User: The target is ribosome hibernation promoting factor from a Nitrospirota bacterium, possibly just one domain: MNVIITGRHMELTENLKKYAEEKMKKFNKYSGNITEATVTLGVEKYRHKAEVLLKINGMQIQAESITGEMYSSIDDVVEKLEHPIR

The starting binder is a nanobody: QVQLVETGGGLVQTGGSLRLSCKASGRISSIYPMGWFRQAPGKERDFVAKIRWSSGSTTYADSVKGRFTISRDNASNMVYLLMNNLKPEDTAVYYCAAEAFILENGRVTTKYDYWGQGTQVTVSS

Backbone model:
């Protein structure tokens, strides 16, 4: 699985990048057919948006979550994606 | 289709403890995050705590962090809120809630929010 982490209007800390990468790599335990995960993290005022696009078997599945804190947004979007890939 | 029923509310003195329970029943075909909200008289419904099904990670409102603990029993579809060191400002109707995730045209969205009827918690001085 190729994992791409991108910041939009924000700087990515190493801790945040590692956190997102670890969460994406765990998806391999549920499906071995995920070829790419693109994570876009962005902040606008107090809105922390995490958006994920997964490429699976020539298909794309995406989700997003917005909360007041970026780690929580990542946790929420991961939960959304685990449902359909299982 | 999904029904949420809260129990465990009541009257308690300041500094006391209560444990709220929420049972999810009906057509539960998927695992969903579940949480607690509360509404004091004349105020908006406020977030209290949330627990994620797959990871088990939790999120708390700042006002309850360190005093409240959300937990769940996956086998019984039960979610609990243990409330310690209760204060008069915690007085509210507490609601159990659940999110439903739907995959449409390659995008996962929330289509339904499910809410219980609420249980009254009253904290006396």
């Amino acid at each position: 699985m190729n994992v791409i982490i991108t910041g939009r209007h924000m700087e990515l800390t190493e801790n945040l990048k590692k956190y997102a990468e670890e969460k994406m790599k765990k998806f391999n335990k549920y499906s071995g057919n995920i070829t790419e995960a693109t994570v876009t993290l962005g902040v606008e005022k107090y809105r922390h948006k995490a958006e994920v696009l997964l490429k699976i078997n020539g298909m794309q599945i995406q989700a997003e979550s917005i909360t007041g804190e970026m780690y929580s947004s990542i946790d929420d979007v991961v939960e959304k994606l685990e449902h359909p890939i299982r | 289709q999904v029904q949420l029923v809260e129990t465990g509310g009541g009257l308690v003195q300041t500094g006391g403890s209560l444990r709220l329970s929420c049972k999810a029943s009906g057509r539960i075909s998927s695992i969903y995050p579940m949480g607690w909200f509360r509404q004091a008289p004349g105020k908006e419904r406020d977030f209290v705590a949330k627990i994620r099904w797959s990871s088990g990670s939790t999120t708390y409102a700042d006002s309850v962090k360190g005093r409240f603990t959300i937990s769940r029993d996956n086998a019984s579809n039960m979610v609990y809120l243990l409330m310690n060191n209760l204060k008069p400002e915690d007085t509210a109707v507490y609601y159990c809630a659940a999110e439903a995730f739907i995959l449409e045209n390659g995008r996962v969205t929330t289509k339904y929010d499910y809410w219980g009827q609420g249980t009254q918690v009253t904290v006396s001085s």

Where does it sit?

Reply: Against a target helix and a neighbouring strand. All structures and binding changes here are computed predictions rather than measurements. Numbering is sequential along each chain, with no antibody scheme.

On the helix, binder Lys50 and Arg52 form salt bridges with target Asp76, while binder Phe101 rests against target Glu79 and Lys80. On the strand, the binder's CDR3 loop makes backbone-to-backbone hydrogen bonds from Gly106 and Val108 to target Gln62.

User: Is swapping Gly106Ser and Arg107Val into the binder favourable for binding?

Reply: No, it is predicted to be unfavourable, so the start remains the incumbent, the best design so far. Arg107 lies against target Gln62 and pairs with target Glu64, a salt bridge valine cannot make. The mutant has no reliable modelled placement, and either swap could be responsible.

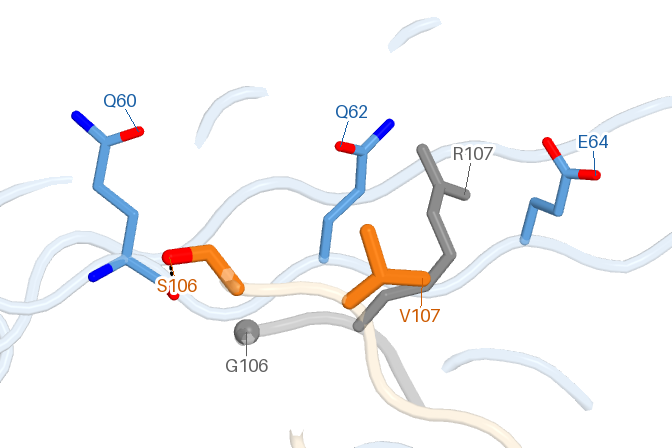
Gly106Ser and Arg107Val near target Gln60, Gln62 and Glu64, with old side chains gray, new ones orange and target residues blue. Each close-up shows one of several predicted models, with close polar atoms joined by dashes; some don't hold up in repeat predictions, and the text doesn't count them.

User: Should Ser55Lys with Gly106Ser count as a gain-of-binding mutant?

Reply: No, it loses predicted binding, and its position is uncertain. Ser55 in CDR2 has no lasting target contact, whereas Gly106 bonds to the strand. Glycine allows backbone shapes that serine resists, which may matter here.

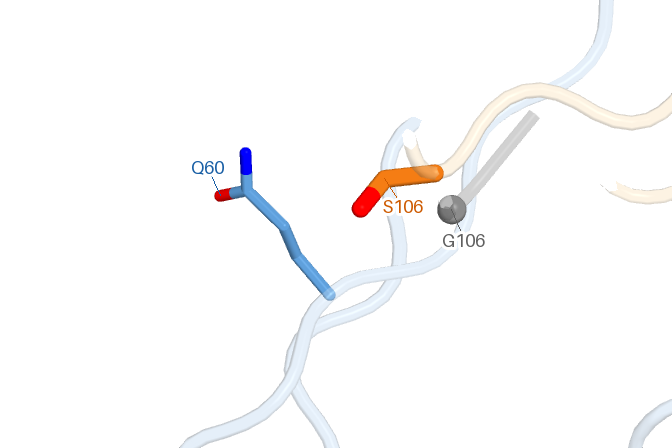
Gly106Ser beside target Gln60.

User: True or false: Arg52His with Gly106Thr makes a weaker binder.

Reply: True, it is modelled as weaker, with no dependable fit. Besides pairing with target Asp76, Arg52 hydrogen-bonds to target Ser72 and touches target Asp75 and Glu79. Shorter, mostly neutral histidine probably serves this acidic patch poorly, and threonine may strain CDR3.

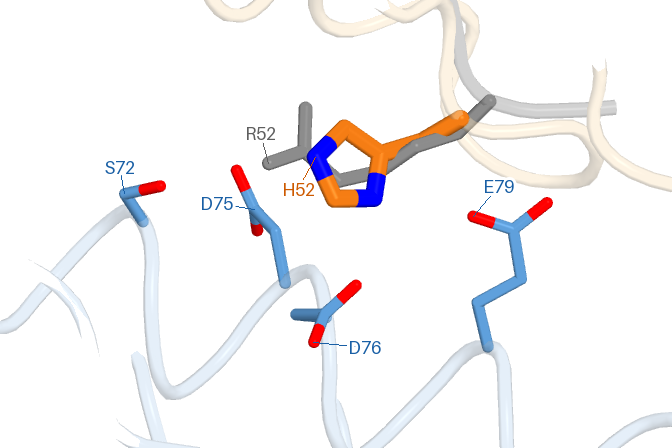
Arg52His among target Ser72, Asp75, Asp76 and Glu79.

User: Is Arg52Glu with Phe101Trp a favourable change?

Reply: No, the prediction is unfavourable. Glutamate brings a negative charge to the acidic patch, and tryptophan enlarges the ring against the helix. Repulsion is plausible, but no trustworthy complex emerges to show it.

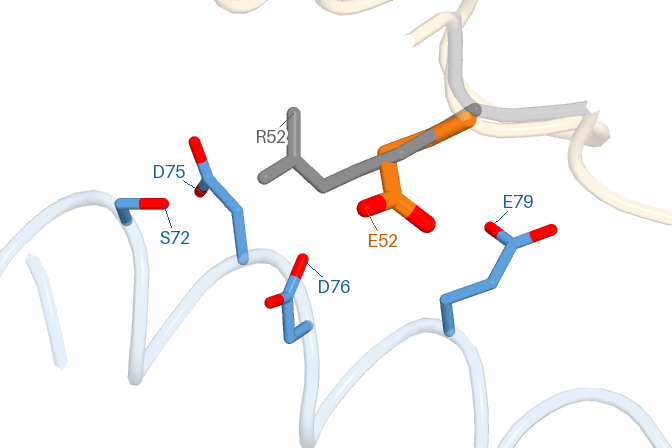
Arg52Glu overlaid on the incumbent's pose, by target Ser72, Asp75, Asp76 and Glu79.

User: Does Arg52His with Gly106Asp qualify as a gain of binding?

Reply: No, computed binding falls, and the new contacts are unclear. Histidine likely gives up the salt bridge to target Asp76, while aspartate adds charge and restricts the backbone beside the strand.

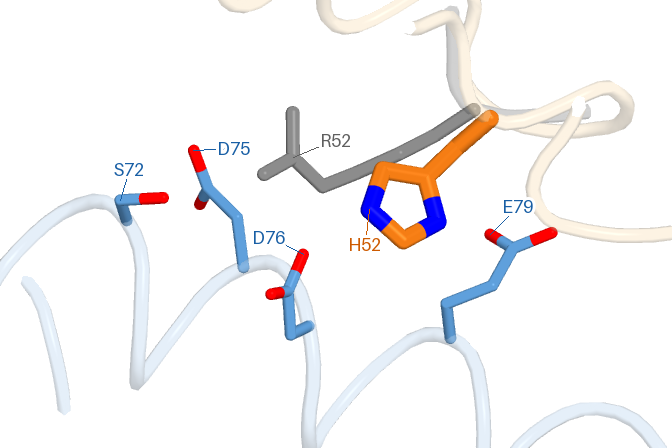
Arg52His superimposed on the incumbent's pose, with target Ser72, Asp75, Asp76 and Glu79.

User: True or false: Pro33Ala with Phe101Tyr weakens binding.

Reply: False, it is predicted to bind far more strongly and becomes the incumbent. Tyr101 keeps an aromatic ring against target Lys80, reaches target His83 and hydrogen-bonds to target Glu79, whose carboxylate suits the added hydroxyl. Ala33 gives up proline's contact with that glutamate, but its CDR1 neighbour Tyr32 now hydrogen-bonds to target Asp76 and lies against both it and target Lys80.

Meanwhile, binder Lys50 loses its salt bridge, Arg52 its contact with target Asp75, and binder Trp53 its backbone bond to target Glu79. The loops seem to resettle around the tyrosines, though neither swap can take sole credit.

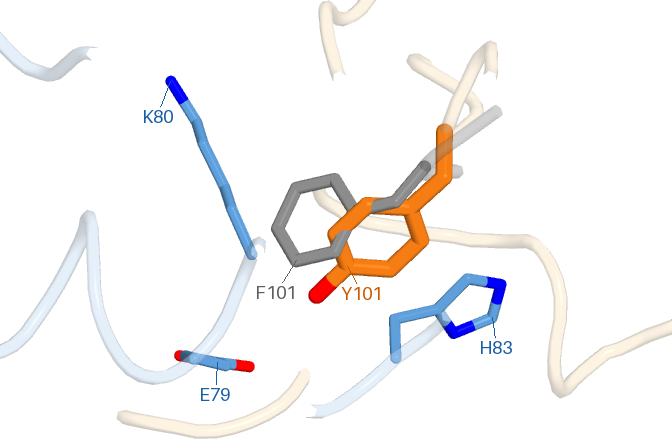
Phe101Tyr against target Glu79, Lys80 and His83.

User: On that incumbent, is Thr109Val with Thr110Leu favourable?

Reply: No, it is computed to be highly unfavourable, with no settled placement. Thr109 holds no steady target contact and Thr110 only grazes target Lys80, so contacts do not explain the loss. Their hydroxyls might help shape CDR3.

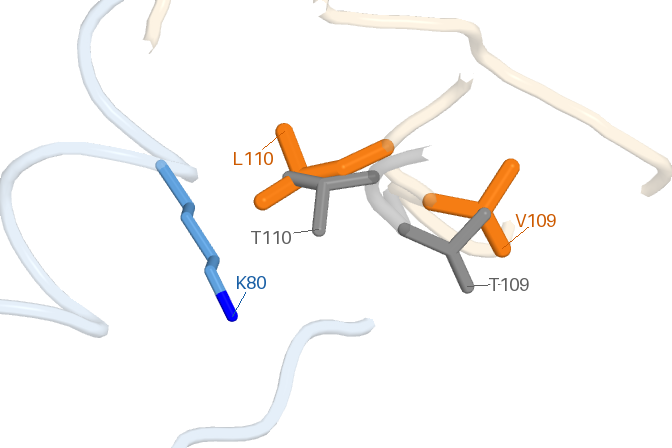
Thr109Val and Thr110Leu near target Lys80.

User: Should Tyr32Ile with Tyr101Asp be considered a gain of binding?

Reply: No, predicted binding drops sharply, leaving no convincing complex. Both rings against target Lys80 disappear, along with their hydroxyls, and aspartate may repel target Glu79.

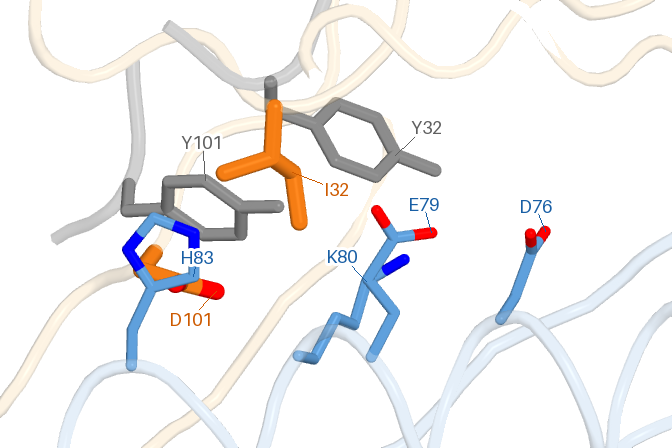
Tyr32Ile and Tyr101Asp with target Asp76, Glu79, Lys80 and His83.

User: True or false: Val108Tyr with Thr110Val gives a weaker binder.

Reply: True, much weaker in the prediction, which cannot place it securely. Val108 nestles against target Lys80 and Pro84 while its backbone bonds to the strand. Tyrosine may be too bulky there, although losing the Thr110 hydroxyl could also contribute.

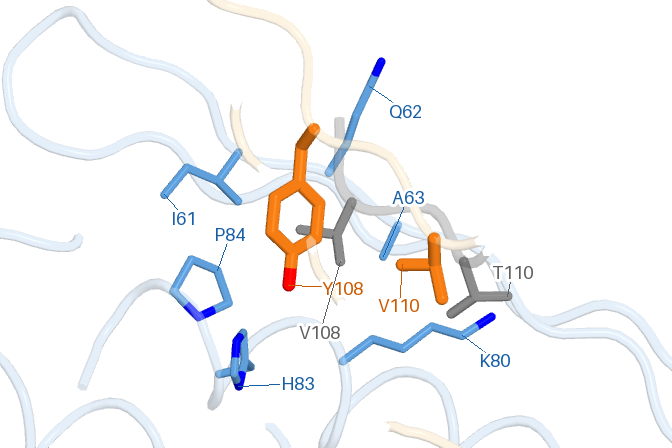
Val108Tyr and Thr110Val laid over the incumbent's pose, near target Gln62, Lys80 and Pro84.

User: Would Ser30Leu with Arg52Lys be favourable?

Reply: Yes, it is predicted to be favourable, and both swaps join the incumbent. Lys52 keeps the salt bridges that Arg52 by now makes with target Asp76 and Glu79, suggesting that either positive side chain suits this patch. Leu30, like serine, only brushes target His83, but the backbone of binder Ser29 gains a hydrogen bond to that histidine. A small CDR1 adjustment may explain the gain, though the swaps' effects cannot be separated.

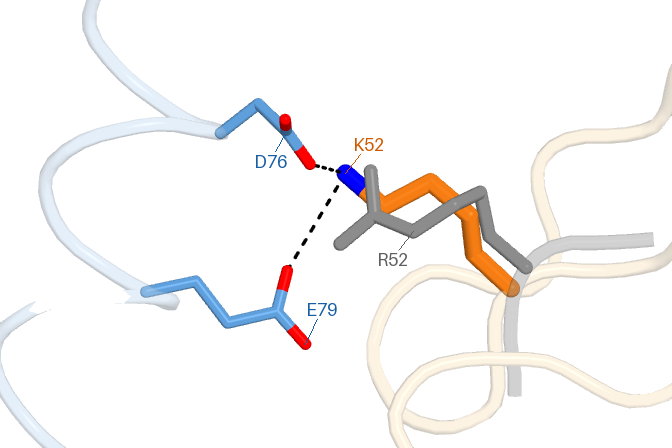
Arg52Lys facing target Asp76 and Glu79.

User: Is Ser29Thr with Tyr101Trp a gain-of-binding mutant?

Reply: No, it loses modelled binding. Thr29 lacks the backbone bond to target His83. Trp101 still lies against target Lys80 and His83, but hydrogen-bonds to that lysine's backbone instead of target Glu79. Binder Tyr32 shifts its packing from target Asp76 to Glu79 and bonds to the aspartate's backbone, while binder Lys52 also leans on that glutamate. These new contacts apparently fail to repay the lost ones.

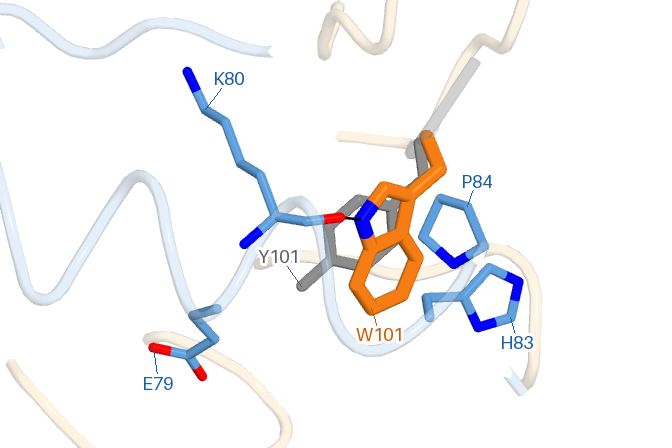
Tyr101Trp beside target Glu79, Lys80, His83 and Pro84.

User: True or false: Lys52Arg with Gly106Val weakens the binder.

Reply: True, it is expected to be far weaker, and its orientation is unresolved. Arginine at 52 makes the same salt bridges in the previous incumbent, so suspicion falls on branched valine distorting the backbone that meets target Gln62.

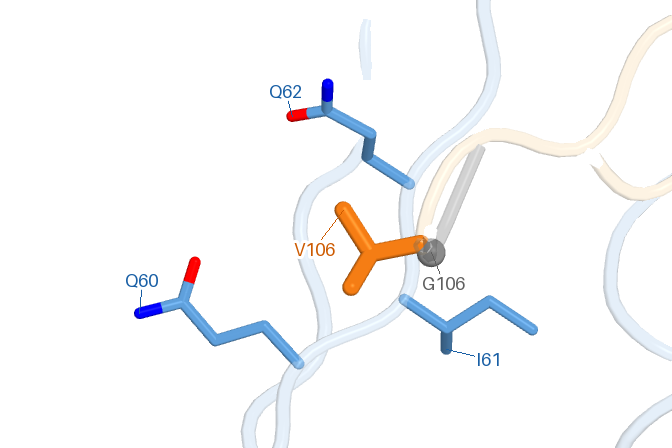
Gly106Val alongside target Gln60, Ile61 and Gln62.

User: Is Leu103Pro with Gly106Ser favourable for binding?

Reply: No, the prediction is strongly unfavourable and offers no firm arrangement. Leu103 has only a glancing contact with target Pro84, but adding proline and removing glycine both constrain the backbone, perhaps keeping CDR3 from pairing with the strand.

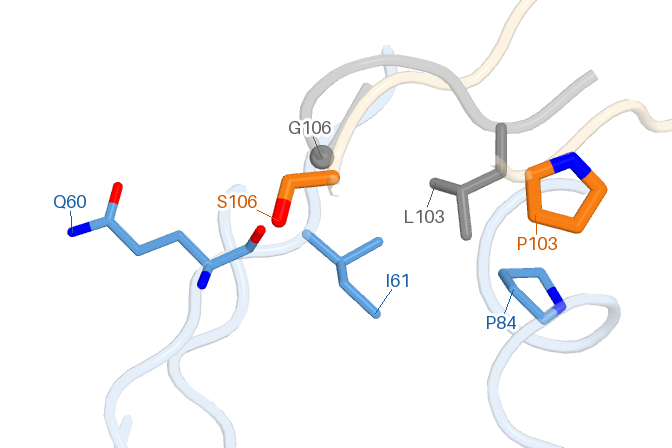
Leu103Pro and Gly106Ser mapped onto the incumbent's pose, with target Gln60, Ile61 and Pro84.

User: Does Tyr32Arg with Tyr101Asn gain binding?

Reply: No, it suffers a large computed loss, with no credible placement. Both replacements can hydrogen-bond, but neither offers an aromatic face to target Lys80, so polarity alone seems insufficient.

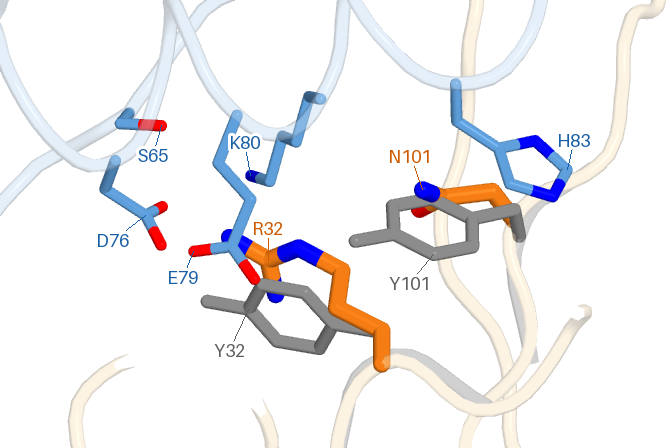
Tyr32Arg and Tyr101Asn overlaid on the incumbent's pose, by target Asp76, Glu79, Lys80 and His83.

User: True or false: Ser29Phe with Arg107Ser makes binding weaker.

Reply: True, predicted binding is far weaker. Phe29 preserves the backbone bond to target His83. Ser107 hydrogen-bonds to target Gln62 but forfeits arginine's packing there and its salt bridge to target Glu64. Elsewhere, binder Tyr32 moves its packing from target Asp76 to Glu79, and binder Thr110 settles against target Lys80. Losing arginine's reach and charge is the likeliest cause, though phenylalanine may share the blame.

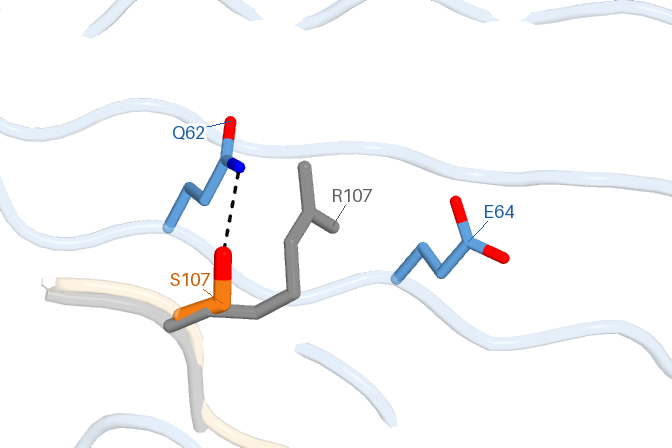
Arg107Ser opposite target Gln62 and Glu64.

User: Is Tyr101Lys with Val108Asp a favourable change?

Reply: No, it is modelled as very unfavourable, and no clear interface emerges. Lysine replaces the ring beside target Lys80 with a like charge. Aspartate puts a carboxylate where valine meets target Pro84, probably at a high cost in shedding water.

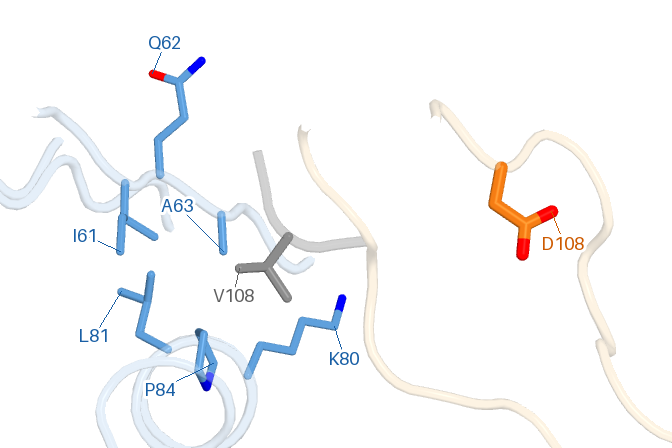
Val108Asp set onto the incumbent's pose, among target Gln62, Ala63, Lys80 and Pro84.

User: Should Tyr32Pro with Leu103Ile count as a gain of binding?

Reply: No, expected binding falls steeply, and the docking is uncertain. Proline cannot reproduce tyrosine's hydrogen bond to target Asp76 and may bend CDR1. Isoleucine looks milder, but its effect is not isolated.

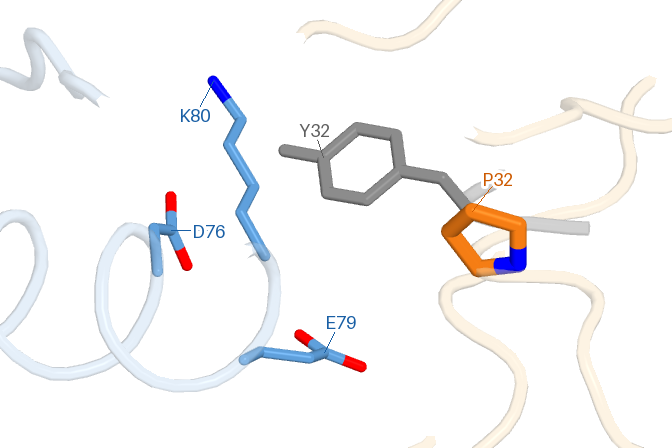
Tyr32Pro near target Asp76, Glu79 and Lys80.

User: True or false: Tyr32Val with Val108Ile yields a weaker binder.

Reply: True, far weaker by prediction, with no reliable contacts to inspect. Valine lacks tyrosine's reach and hydroxyl for target Asp76. Isoleucine might crowd target Lys80 and Pro84, but losing Tyr32 could be enough.

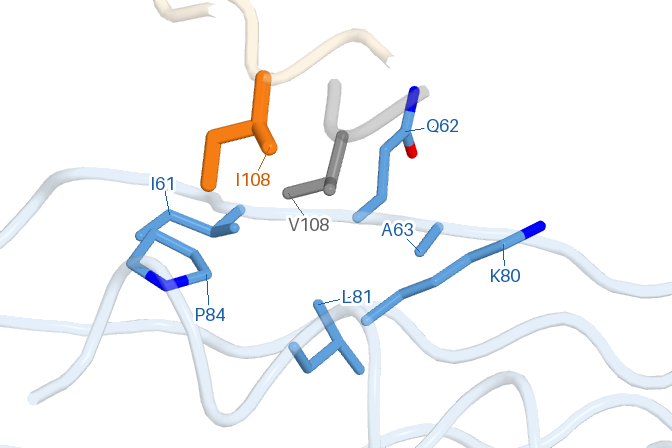
Val108Ile superimposed on the incumbent's pose, near target Gln62, Ala63, Lys80 and Pro84.

User: Is Leu103Asp with Thr110His favourable?

Reply: No, it is predicted to be much worse and has no well-defined position. The original residues only skim target Pro84 and Lys80, respectively, so contacts explain little. Aspartate may dislike the nonpolar surroundings, or either swap may reshape CDR3.

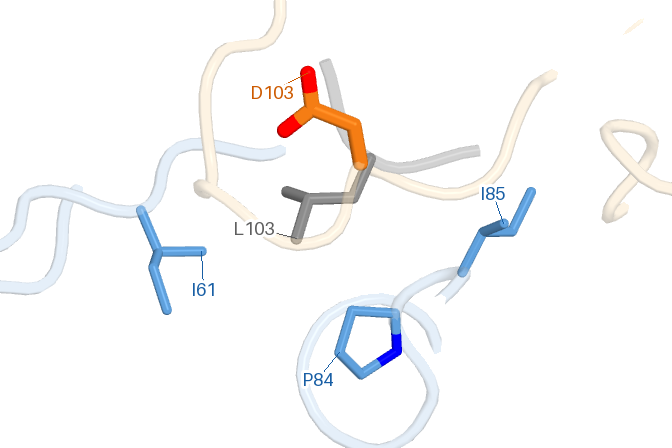
Leu103Asp near target Ile61, Pro84 and Ile85.

User: Which design comes out best?

Reply: The incumbent carrying Ser30Leu, Pro33Ala, Arg52Lys and Phe101Tyr: QVQLVETGGGLVQTGGSLRLSCKASGRISLIYAMGWFRQAPGKERDFVAKIKWSSGSTTYADSVKGRFTISRDNASNMVYLLMNNLKPEDTAVYYCAAEAYILENGRVTTKYDYWGQGTQVTVSS

It is predicted to bind far better than the start, with moderate confidence in its interface.

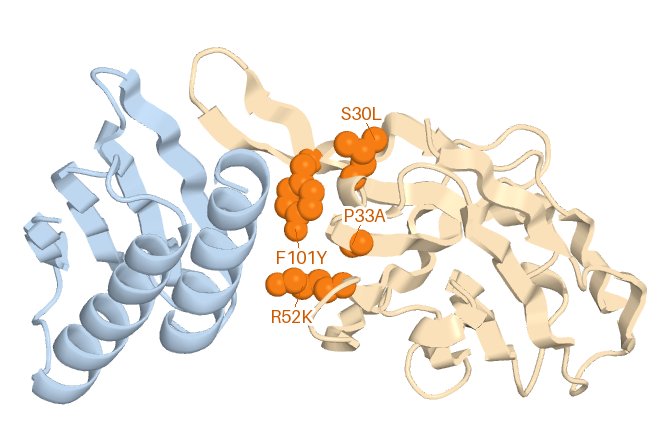
The whole final complex, with the target pale blue, the binder pale orange and side chains that differ from the start as orange spheres.

User: What does this target want from a binder?

Reply: Along the helix, the predictions favour tyrosines at binder positions 32 and 101, with rings against target Lys80 and hydrogen bonds to target Asp76 and Glu79. They also favour a positive side chain at binder 52 for those same acids, and a backbone at binder 29 able to bond to target His83.

Along the strand, they favour binder Gly106 and compact, nonpolar Val108 pairing with the backbone of target Gln62, with binder Arg107 reaching target Glu64.

They argue against replacing either tyrosine, removing the positive charge at binder 52 or 107, adding a side chain at 106, or putting bulk or charge at 108. Even mutants at the peripheral binder positions 103, 109 and 110 fare badly, so sparse contact does not make a residue free to change. Because every mutant carries two swaps, each single-position preference remains an inference.